Side-chain replacements in a minibinder for a DUF5590 protein

The target is a DUF5590 domain-containing protein from Tumebacillus, possibly just one domain of it.

Target sequence: MKRKFWLFLSLLLLPWFVNGCEISKEDVPQQQKQVTGPVVPLAEEGRKFAIDEKLMSDVEETQIVYTRFQKYGPQYLMVRGVDTDGREKIIWLSGNTSTGIRVVSETYIETFLTESRIREMVKDQGEIVDLFLAPNDRVEGKGKNQPIWYVEFGNGHVTYLNPETGEQLK

Starting binder: DDDELRREFRELKRELKSIARQFKLPRETQQTVEQKLHQSFYELYKEQEDRGVSEEDLRRKFRRAFYELLREALRAAA

Structure prediction before any mutation:
């Protein structure tokens, strides 16, 4: 009688030994479970979307961009590449595969000043720690979703430039 | 002006650019690390807003996330 009791106890204890992984779950980033944060595609998702939708034939770069580095400011995935005619362009994406990826804005960039030129024009204002093209939100002097340069300096100051002229907007 | 988490984020981005230059990390790898760092920053900022997490704890979590991402990037580049 006690021998059958021990066998049933052994079966009941098996789930406890399998739960050993729960102790090590503290090392697993639990915050990786989902995408309820900024609604921005992953780089791979954005590249695939740009190609599949025939917005680009080749993708050169992706980057998270924004017009204000604040907890409430929107973020976008910038995708830079060439279209099917070989013209260089940028698109800005929002959303993800769960909510649907959306094109916020797009622009051809052949008339823009180069990144190198923009760096040269602002180098006397401080050490540049971030520089990218972003879709305008609230910067005066440009329409909503129009391209602007975002430049952040080491002291936390941000300036914005017109991408065609280099004129400082704010 | 800036809060501690934003200042830490700027410092970590500067450090990443320095390390990427020194170790010649592929540009795509650097961009992936930056994207994941932005993701971590947003999640921590939301946690602070919802919180009671101290600034010191958030700063520590953010630095840990950065060094784990950097370690993976350096391993993949080797």
């Amino acid at each position: 009688m006690k021998r059958k009791f021990w066998l049933f106890l052994s079966l009941l204890l098996l789930p406890w030994f399998v739960n050993g992984c729960e102790i090590s779950k503290e090392d697993v980033p639990q915050q990786q479970k989902q995408v309820t944060g900024p609604v921005v595609p992953l780089a791979e998702e954005g590249r695939k979307f740009a190609i599949d939708e025939k917005l680009m034939s080749d993708v050169e770069e992706t980057q998270i961009v924004y017009t204000r580095f604040q907890k409430y400011g929107p973020q976008y995935l910038m995708v830079r590449g060439v279209d099917t005619d070989g013209r260089e362009k940028i698109i800005w994406l929002s959303g993800n595969t769960s909510t649907g990826i959306r094109v916020v804005s797009e622009t051809y960039i052949e008339t823009f000043l180069t990144e190198s030129r923009i760096r040269e024009m602002v180098k006397d204002q401080g050490e540049i720690v971030d520089l990218f093209l972003a879709p305008n939100d609230r910067v005066e002097g440009k329409g909503k979703n129009q391209p602007i340069w975002y430049v952040e300096f080491g002291n936390g100051h941000v300036t914005y430039l017109n991408p065609e002229t280099g004129e400082q907007l704010k | 002006d800036d809060d501690e988490l934003r200042r830490e984020f700027r410092e970590l981005k500067r450090e990443l650019k320095s390390i990427a230059r020194q170790f010649k990390l592929p540009r795509e790898t650097q961009q992936t690390v930056e994207q994941k760092l932005h993701q971590s920053f947003y999640e921590l900022y939301k946690e602070q807003e919802d919180r009671g997490v101290s600034e010191e704890d958030l700063r520590r979590k953010f630095r840990r996330a950065f060094y784990e991402l950097l370690r993976e990037a350096l391993r993949a580049a080797a």

Every structure and effect on binding here is a computational prediction, not a measurement.

Problem. The starting binder has no dependable placement on the target. Is complex formation favoured by changing its Glu34 to Lys and Phe41 to His in helix 2, and Asp57 to Glu in helix 3?

Solution. Favoured, in the prediction, and this becomes the current lead. Lys34 forms a salt bridge with target Asp130, His41 rests against target Phe69, and Glu57 makes no lasting contact. The charge pair plausibly anchors helix 2, though no replacement is tested alone.

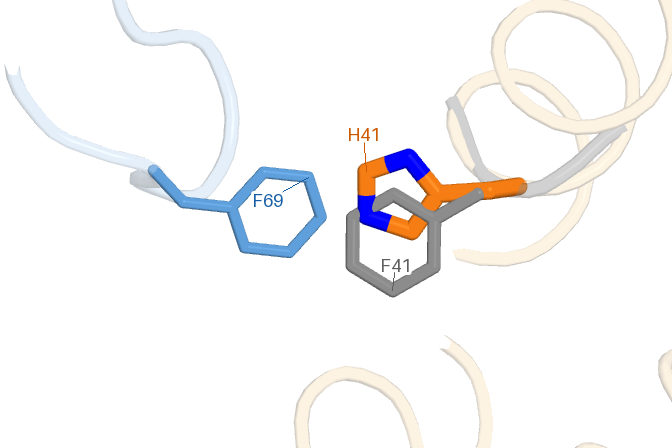
Binder Phe41 to His beside target Phe69, with old side chains gray, new ones orange and target residues blue. Only one of the repeated predictions is pictured each time, with dashes for its possible hydrogen bonds; the text goes by what most predictions agree on, which may be fewer bonds.

Problem. Binder Arg27 pairs with target Glu61 and Glu115, Gln35 touches target Ala43 and Ile64, and Ile19 is uninvolved. What happens with Ile19 to Glu, Arg27 to Thr and Gln35 to Asn?

Solution. Predicted binding falls sharply, and no reliable complex emerges. Removing a positive charge from between two acids is the likeliest cause.

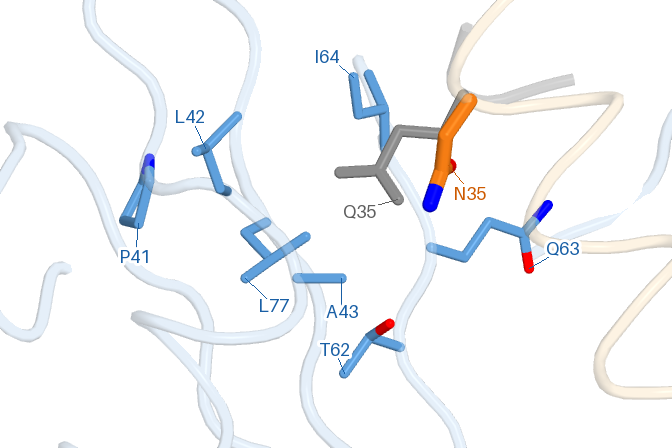
Gln35 to Asn near target Ala43 and Ile64.

Problem. Besides Gln35, consider binder Lys46, which grazes target Thr36 and Tyr72, and Arg71, uninvolved in helix 3. Will Gln35 to Ala, Lys46 to Gln and Arg71 to Gly bind worse?

Solution. No, about equally by prediction, so the current lead stays. Ala35 still reaches target Ile64, and Gln46 hydrogen-bonds to target Tyr72 as the binder shifts. Position 35 apparently can manage with a small side chain.

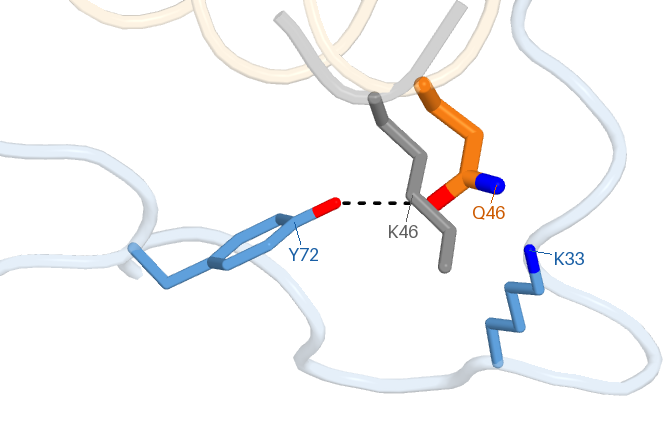
Lys46 to Gln with target Lys33 and Tyr72.

Problem. Binder Lys17, in helix 1, hydrogen-bonds to the backbone of target Ile128 but lies near target Arg119, also positive. Glu28 brushes target Arg47, and Phe23 is uninvolved. Do Lys17 to Arg, Phe23 to Gln and Glu28 to Ser favour the complex?

Solution. Predicted formation is essentially unaffected, and none is kept. Arg17 only skims target Glu127 and Ile128, while Gln23 and Ser28 hold no contact. Losing a hydrogen bond may offset relieving a repulsion.

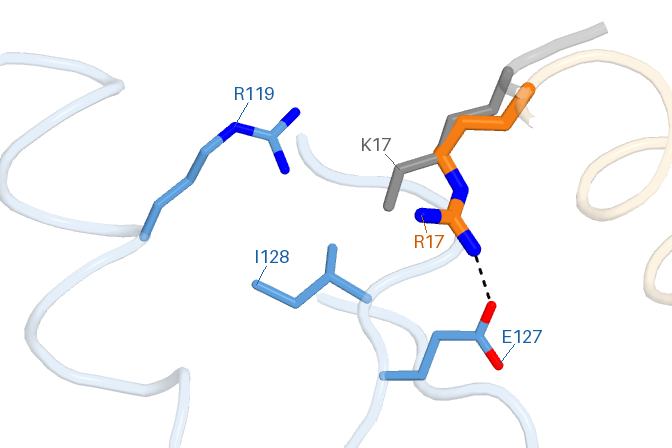
Lys17 to Arg with target Arg119, Glu127 and Ile128.

Problem. Binder Lys13, in helix 1, forms salt bridges with target Asp130 and Glu152 and a hydrogen bond with target Tyr66. What follows from Lys13 to Asn?

Solution. Predicted binding drops steeply, leaving no trustworthy placement. This lone replacement suggests that the acidic pair needs lysine's particular combination of reach and charge.

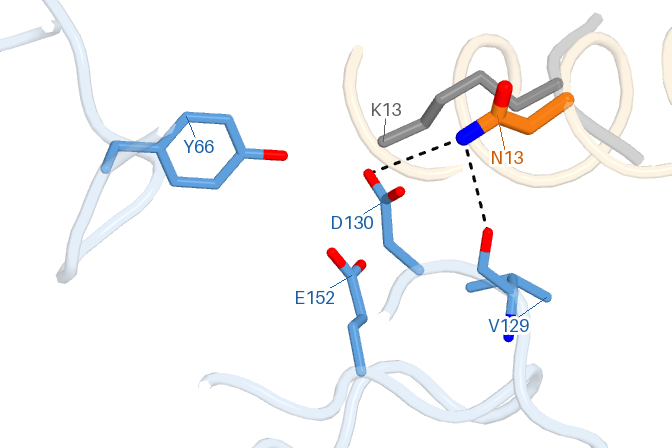
Lys13 to Asn with target Tyr66, Asp130 and Glu152.

Problem. Binder Gln39, in helix 2, has no persistent partner. Will Gln39 to Leu bind worse?

Solution. No, the prediction is about equal, and the current lead stands. Leu39 just grazes target Pro38, and binder His38 gains contacts with target Phe69 and Gln75, without evident benefit.

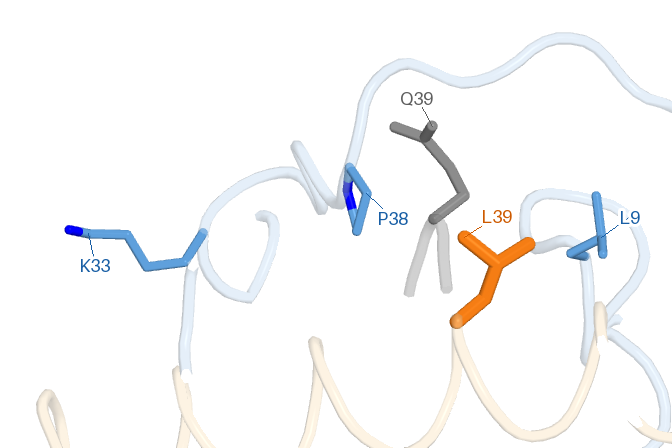
Gln39 to Leu near target Pro38.

Problem. Binder Arg6 and Phe9, in helix 1, both lean on target Phe69. Is the complex favoured by Arg6 to Phe and Phe9 to Leu, with the uninvolved Arg71 to Ala?

Solution. Disfavoured, in the prediction, and the placement becomes uncertain. Target Phe69 may fit the original pair better, but the blame cannot be divided.

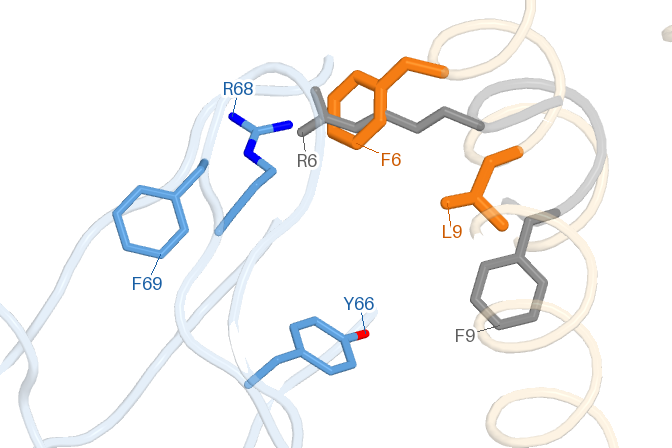
Arg6 to Phe and Phe9 to Leu around target Phe69.

Problem. Binder Gln31, in helix 2, lies against target Gln63. What does Gln31 to Leu do?

Solution. Predicted binding rises greatly, making this the current lead. Leu31 covers both Glu61 and Gln63 on a target strand, and the shifted binder brings its Tyr45 against target Tyr72. Polar side chains have nonpolar stems, which branched leucine probably fits well.

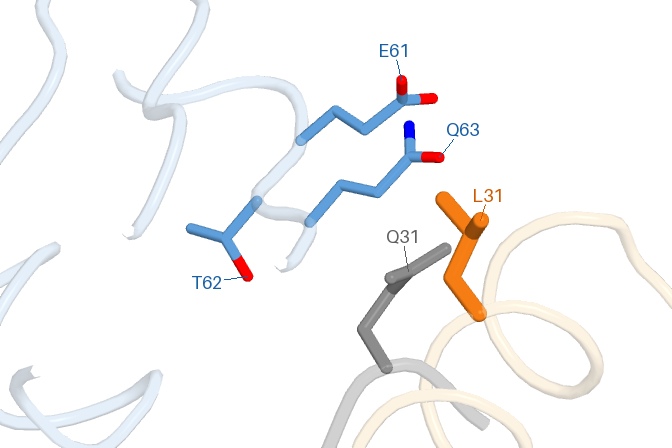
Gln31 to Leu with target Glu61, Thr62 and Gln63.

Problem. Binder Arg10, in helix 1, nestles among target Val129, Glu152, Gly154 and Gly156, pairing with the acid and hydrogen-bonding to the Gly154 backbone. Lys36 and Leu69 are uninvolved. Will Arg10 to Asn, Lys36 to Tyr and Leu69 to Tyr bind worse?

Solution. Yes, far worse by prediction, with no settled complex. Arg10 is the prime suspect, since its long arm and branched, charged tip can satisfy several partners at once.

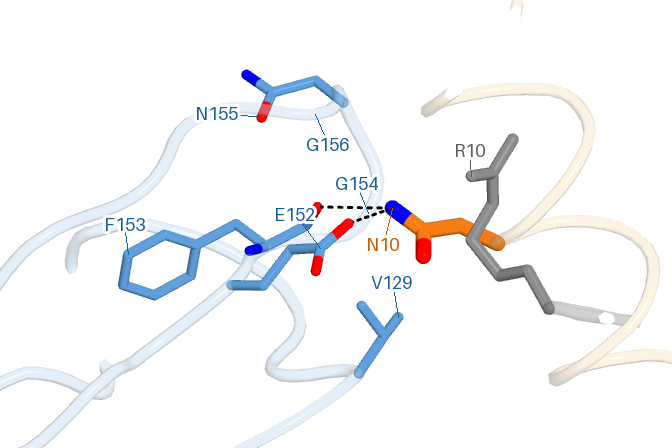
Arg10 to Asn with target Val129, Glu152 and Gly154.

Problem. Binder Leu31 covers target Glu61 and Gln63, while Glu43 and the terminal Ala78 are uninvolved. Do Leu31 to Met, Glu43 to Asp and Ala78 to Ile favour the complex?

Solution. It is strongly disfavoured in the prediction. Met31 touches only target Gln63, Asp43 approaches the like-charged target Glu22, and Ile78 stays free. Binder Lys13 also loses its hydrogen bond to target Tyr66. Poorer packing and repulsion could both contribute.

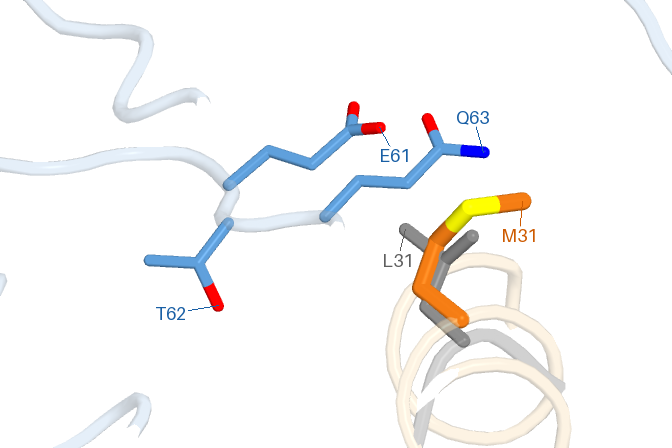
Leu31 to Met with target Glu61 and Gln63.

Problem. Binder Arg6 and Phe9 touch target Phe69, and Arg6 now hydrogen-bonds to its backbone. What happens with Arg6 to Asp, Phe9 to Tyr and the uninvolved Arg71 to Tyr?

Solution. Predicted binding decreases greatly. Asp6 and Tyr9 still touch target Phe69, Asp6 pairs with target Lys71, and Tyr71 meets target Leu13. However, binder Arg14 loses target Glu127, and Lys17 its backbone hydrogen bond. Displacing helix 1 seemingly outweighs the gains.

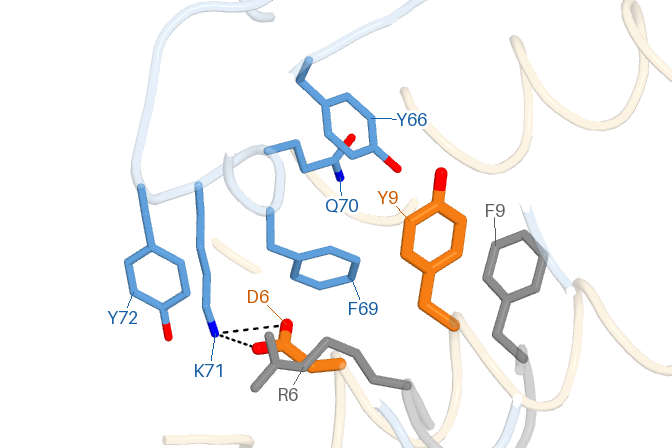
Arg6 to Asp and Phe9 to Tyr near target Phe69 and Lys71.

Problem. Binder Arg6 holds target Phe69, Arg10 target Glu152, and Arg27 target Glu61 and Glu115. Will Arg6 to His, Arg10 to Lys and Arg27 to Ile bind worse?

Solution. Yes, much worse by prediction, with no credible placement. Lysine keeps the charge but lacks arginine's broad tip, and isoleucine cannot pair with acids. Any of the three replacements could be responsible.

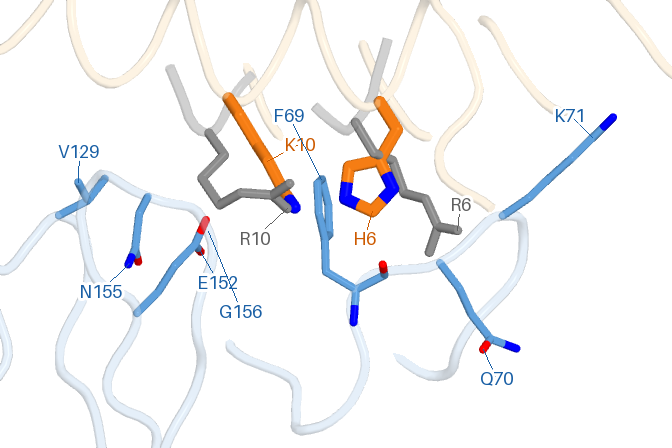
Arg6 to His and Arg10 to Lys near target Phe69 and Glu152.

Problem. Binder Lys13 bridges target Asp130 and Glu152, while Glu43 and Glu68 are uninvolved. Is the complex favoured by Lys13 to Arg, Glu43 to Lys and Glu68 to Ile?

Solution. Heavily disfavoured, in the prediction, with no clear placement. Charge alone may not suffice at position 13, where arginine could be too bulky, though the other replacements may matter too.

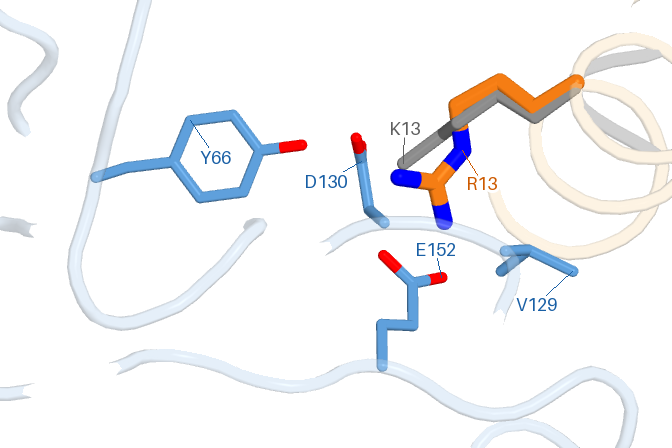
Lys13 to Arg with target Tyr66, Asp130 and Glu152.

Problem. Binder Lys13 holds those same acids, His38 in helix 2 touches target Ile64 and Tyr66, and Leu69 is uninvolved. What follows from Lys13 to Trp, His38 to Phe and Leu69 to Trp?

Solution. Predicted binding plunges, and the placement is again unresolved. Tryptophan cannot form lysine's salt bridges, which could explain the loss and leaves Phe38 unjudged.

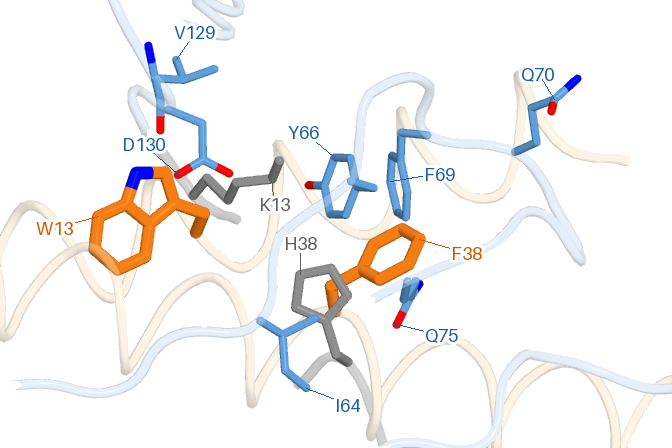
Lys13 to Trp and His38 to Phe near target Ile64, Tyr66 and Asp130.

Problem. Binder Arg6 contacts both the side chain and the backbone of target Phe69. Will Arg6 to Glu alone bind worse?

Solution. Yes, far worse by prediction. Glu6 touches target Phe69 and Gln70 and hydrogen-bonds to the target's Lys71 backbone. But binder Arg14 loses its salt bridge to target Glu127, and Tyr45 leaves target Tyr72. In this design, the cost probably comes from repositioning the binder.

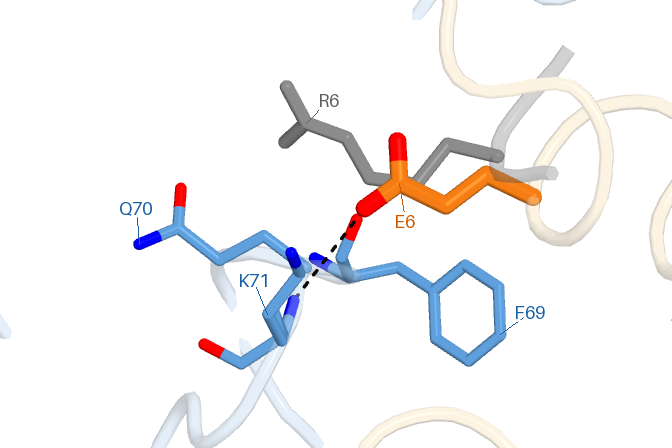
Arg6 to Glu with target Phe69, Gln70 and Lys71.

Problem. Binder Gln39 now brushes target Leu42, Lys46 grazes target Tyr72, and Tyr67 in helix 3 is uninvolved. Do Gln39 to Leu, Lys46 to Arg and Tyr67 to Glu favour the complex?

Solution. Favoured, in the prediction, giving a new current lead. Leu39 settles against target Pro38 and Arg46 against target Tyr72, while Glu67 stays free. Binder Lys34 gains a hydrogen bond to target Gln63, although Tyr45 leaves target Tyr72. Fuller packing against the two rings may help, but Leu39 alone was neutral earlier, so credit stays with the set.

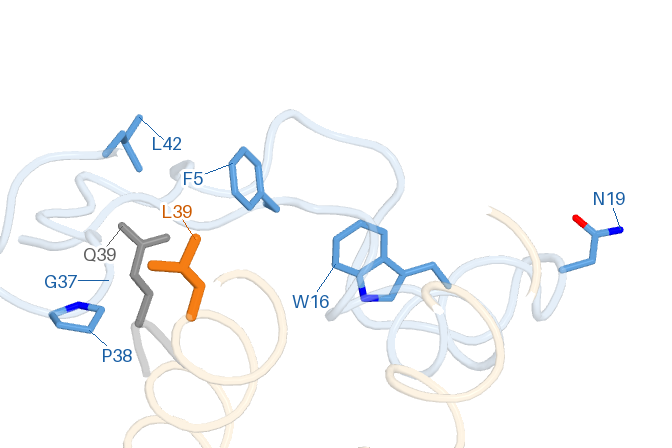
Gln39 to Leu with target Pro38 and Leu42.

Problem. Binder Arg6 still holds target Phe69, while Ser18 and Gln30 are uninvolved. What happens with Arg6 to Glu, Ser18 to Glu and Gln30 to Val?

Solution. Predicted binding stays put, and the current lead remains. Glu6 touches target Phe69, and the other two stay free. Binder Lys17 moves away from target Arg119, but Lys34 loses its hydrogen bond and Tyr42 leaves target Tyr72. The contacts do not clearly explain why Glu6 is tolerated this time.

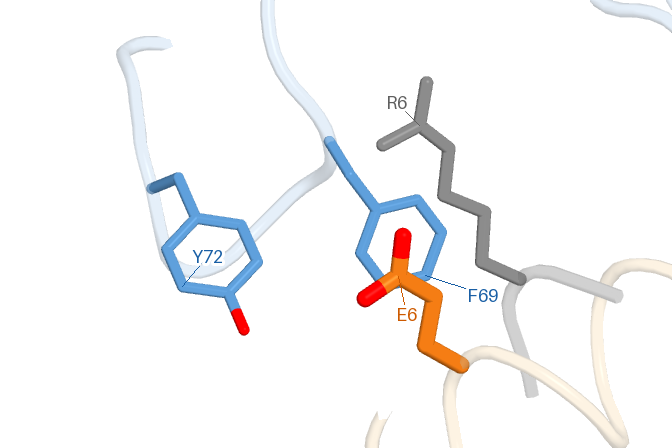
Arg6 to Glu with target Phe69 and Tyr72.

The best design carries Leu31, Lys34, Leu39, His41, Arg46, Glu57 and Glu67, and is predicted to bind far better than the start.

Final binder: DDDELRREFRELKRELKSIARQFKLPRETQLTVKQKLHLSHYELYREQEDRGVSEEELRRKFRRAFEELLREALRAAA

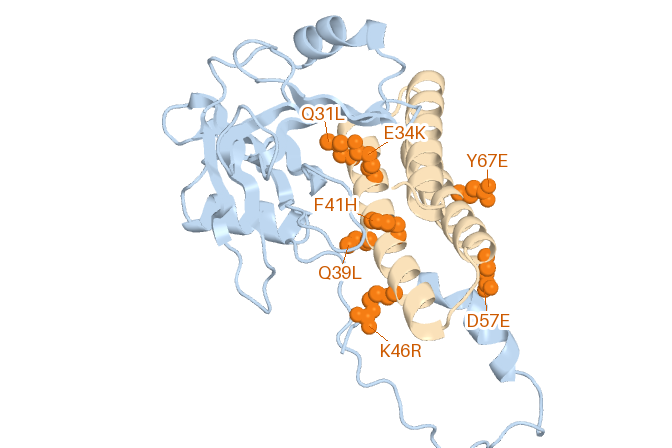
The final complex, with the target pale blue, the binder pale orange and changed side chains as orange spheres.

The predictions favour positive binder side chains facing the target's acids: Arg10 at Glu152, Lys13 at Asp130 and Glu152, Arg14 at Glu127, Arg27 at Glu61 and Glu115, and Lys34 at Asp130. They also favour close packing, most clearly by binder Leu31 over target Glu61 and Gln63. Binder Arg6, Phe9, His38 and His41 surround target Phe69, while Leu39, Tyr42, Tyr45, Arg46 and Glu49 meet the target around Pro38, Lys71 and Tyr72.

They argue against replacing Lys13 and, less directly, Arg10, Arg27 or Leu31, even with similar residues. An acid at binder position 6 is risky and depends on context, and a new contact seems a poor trade when it pulls existing salt bridges apart.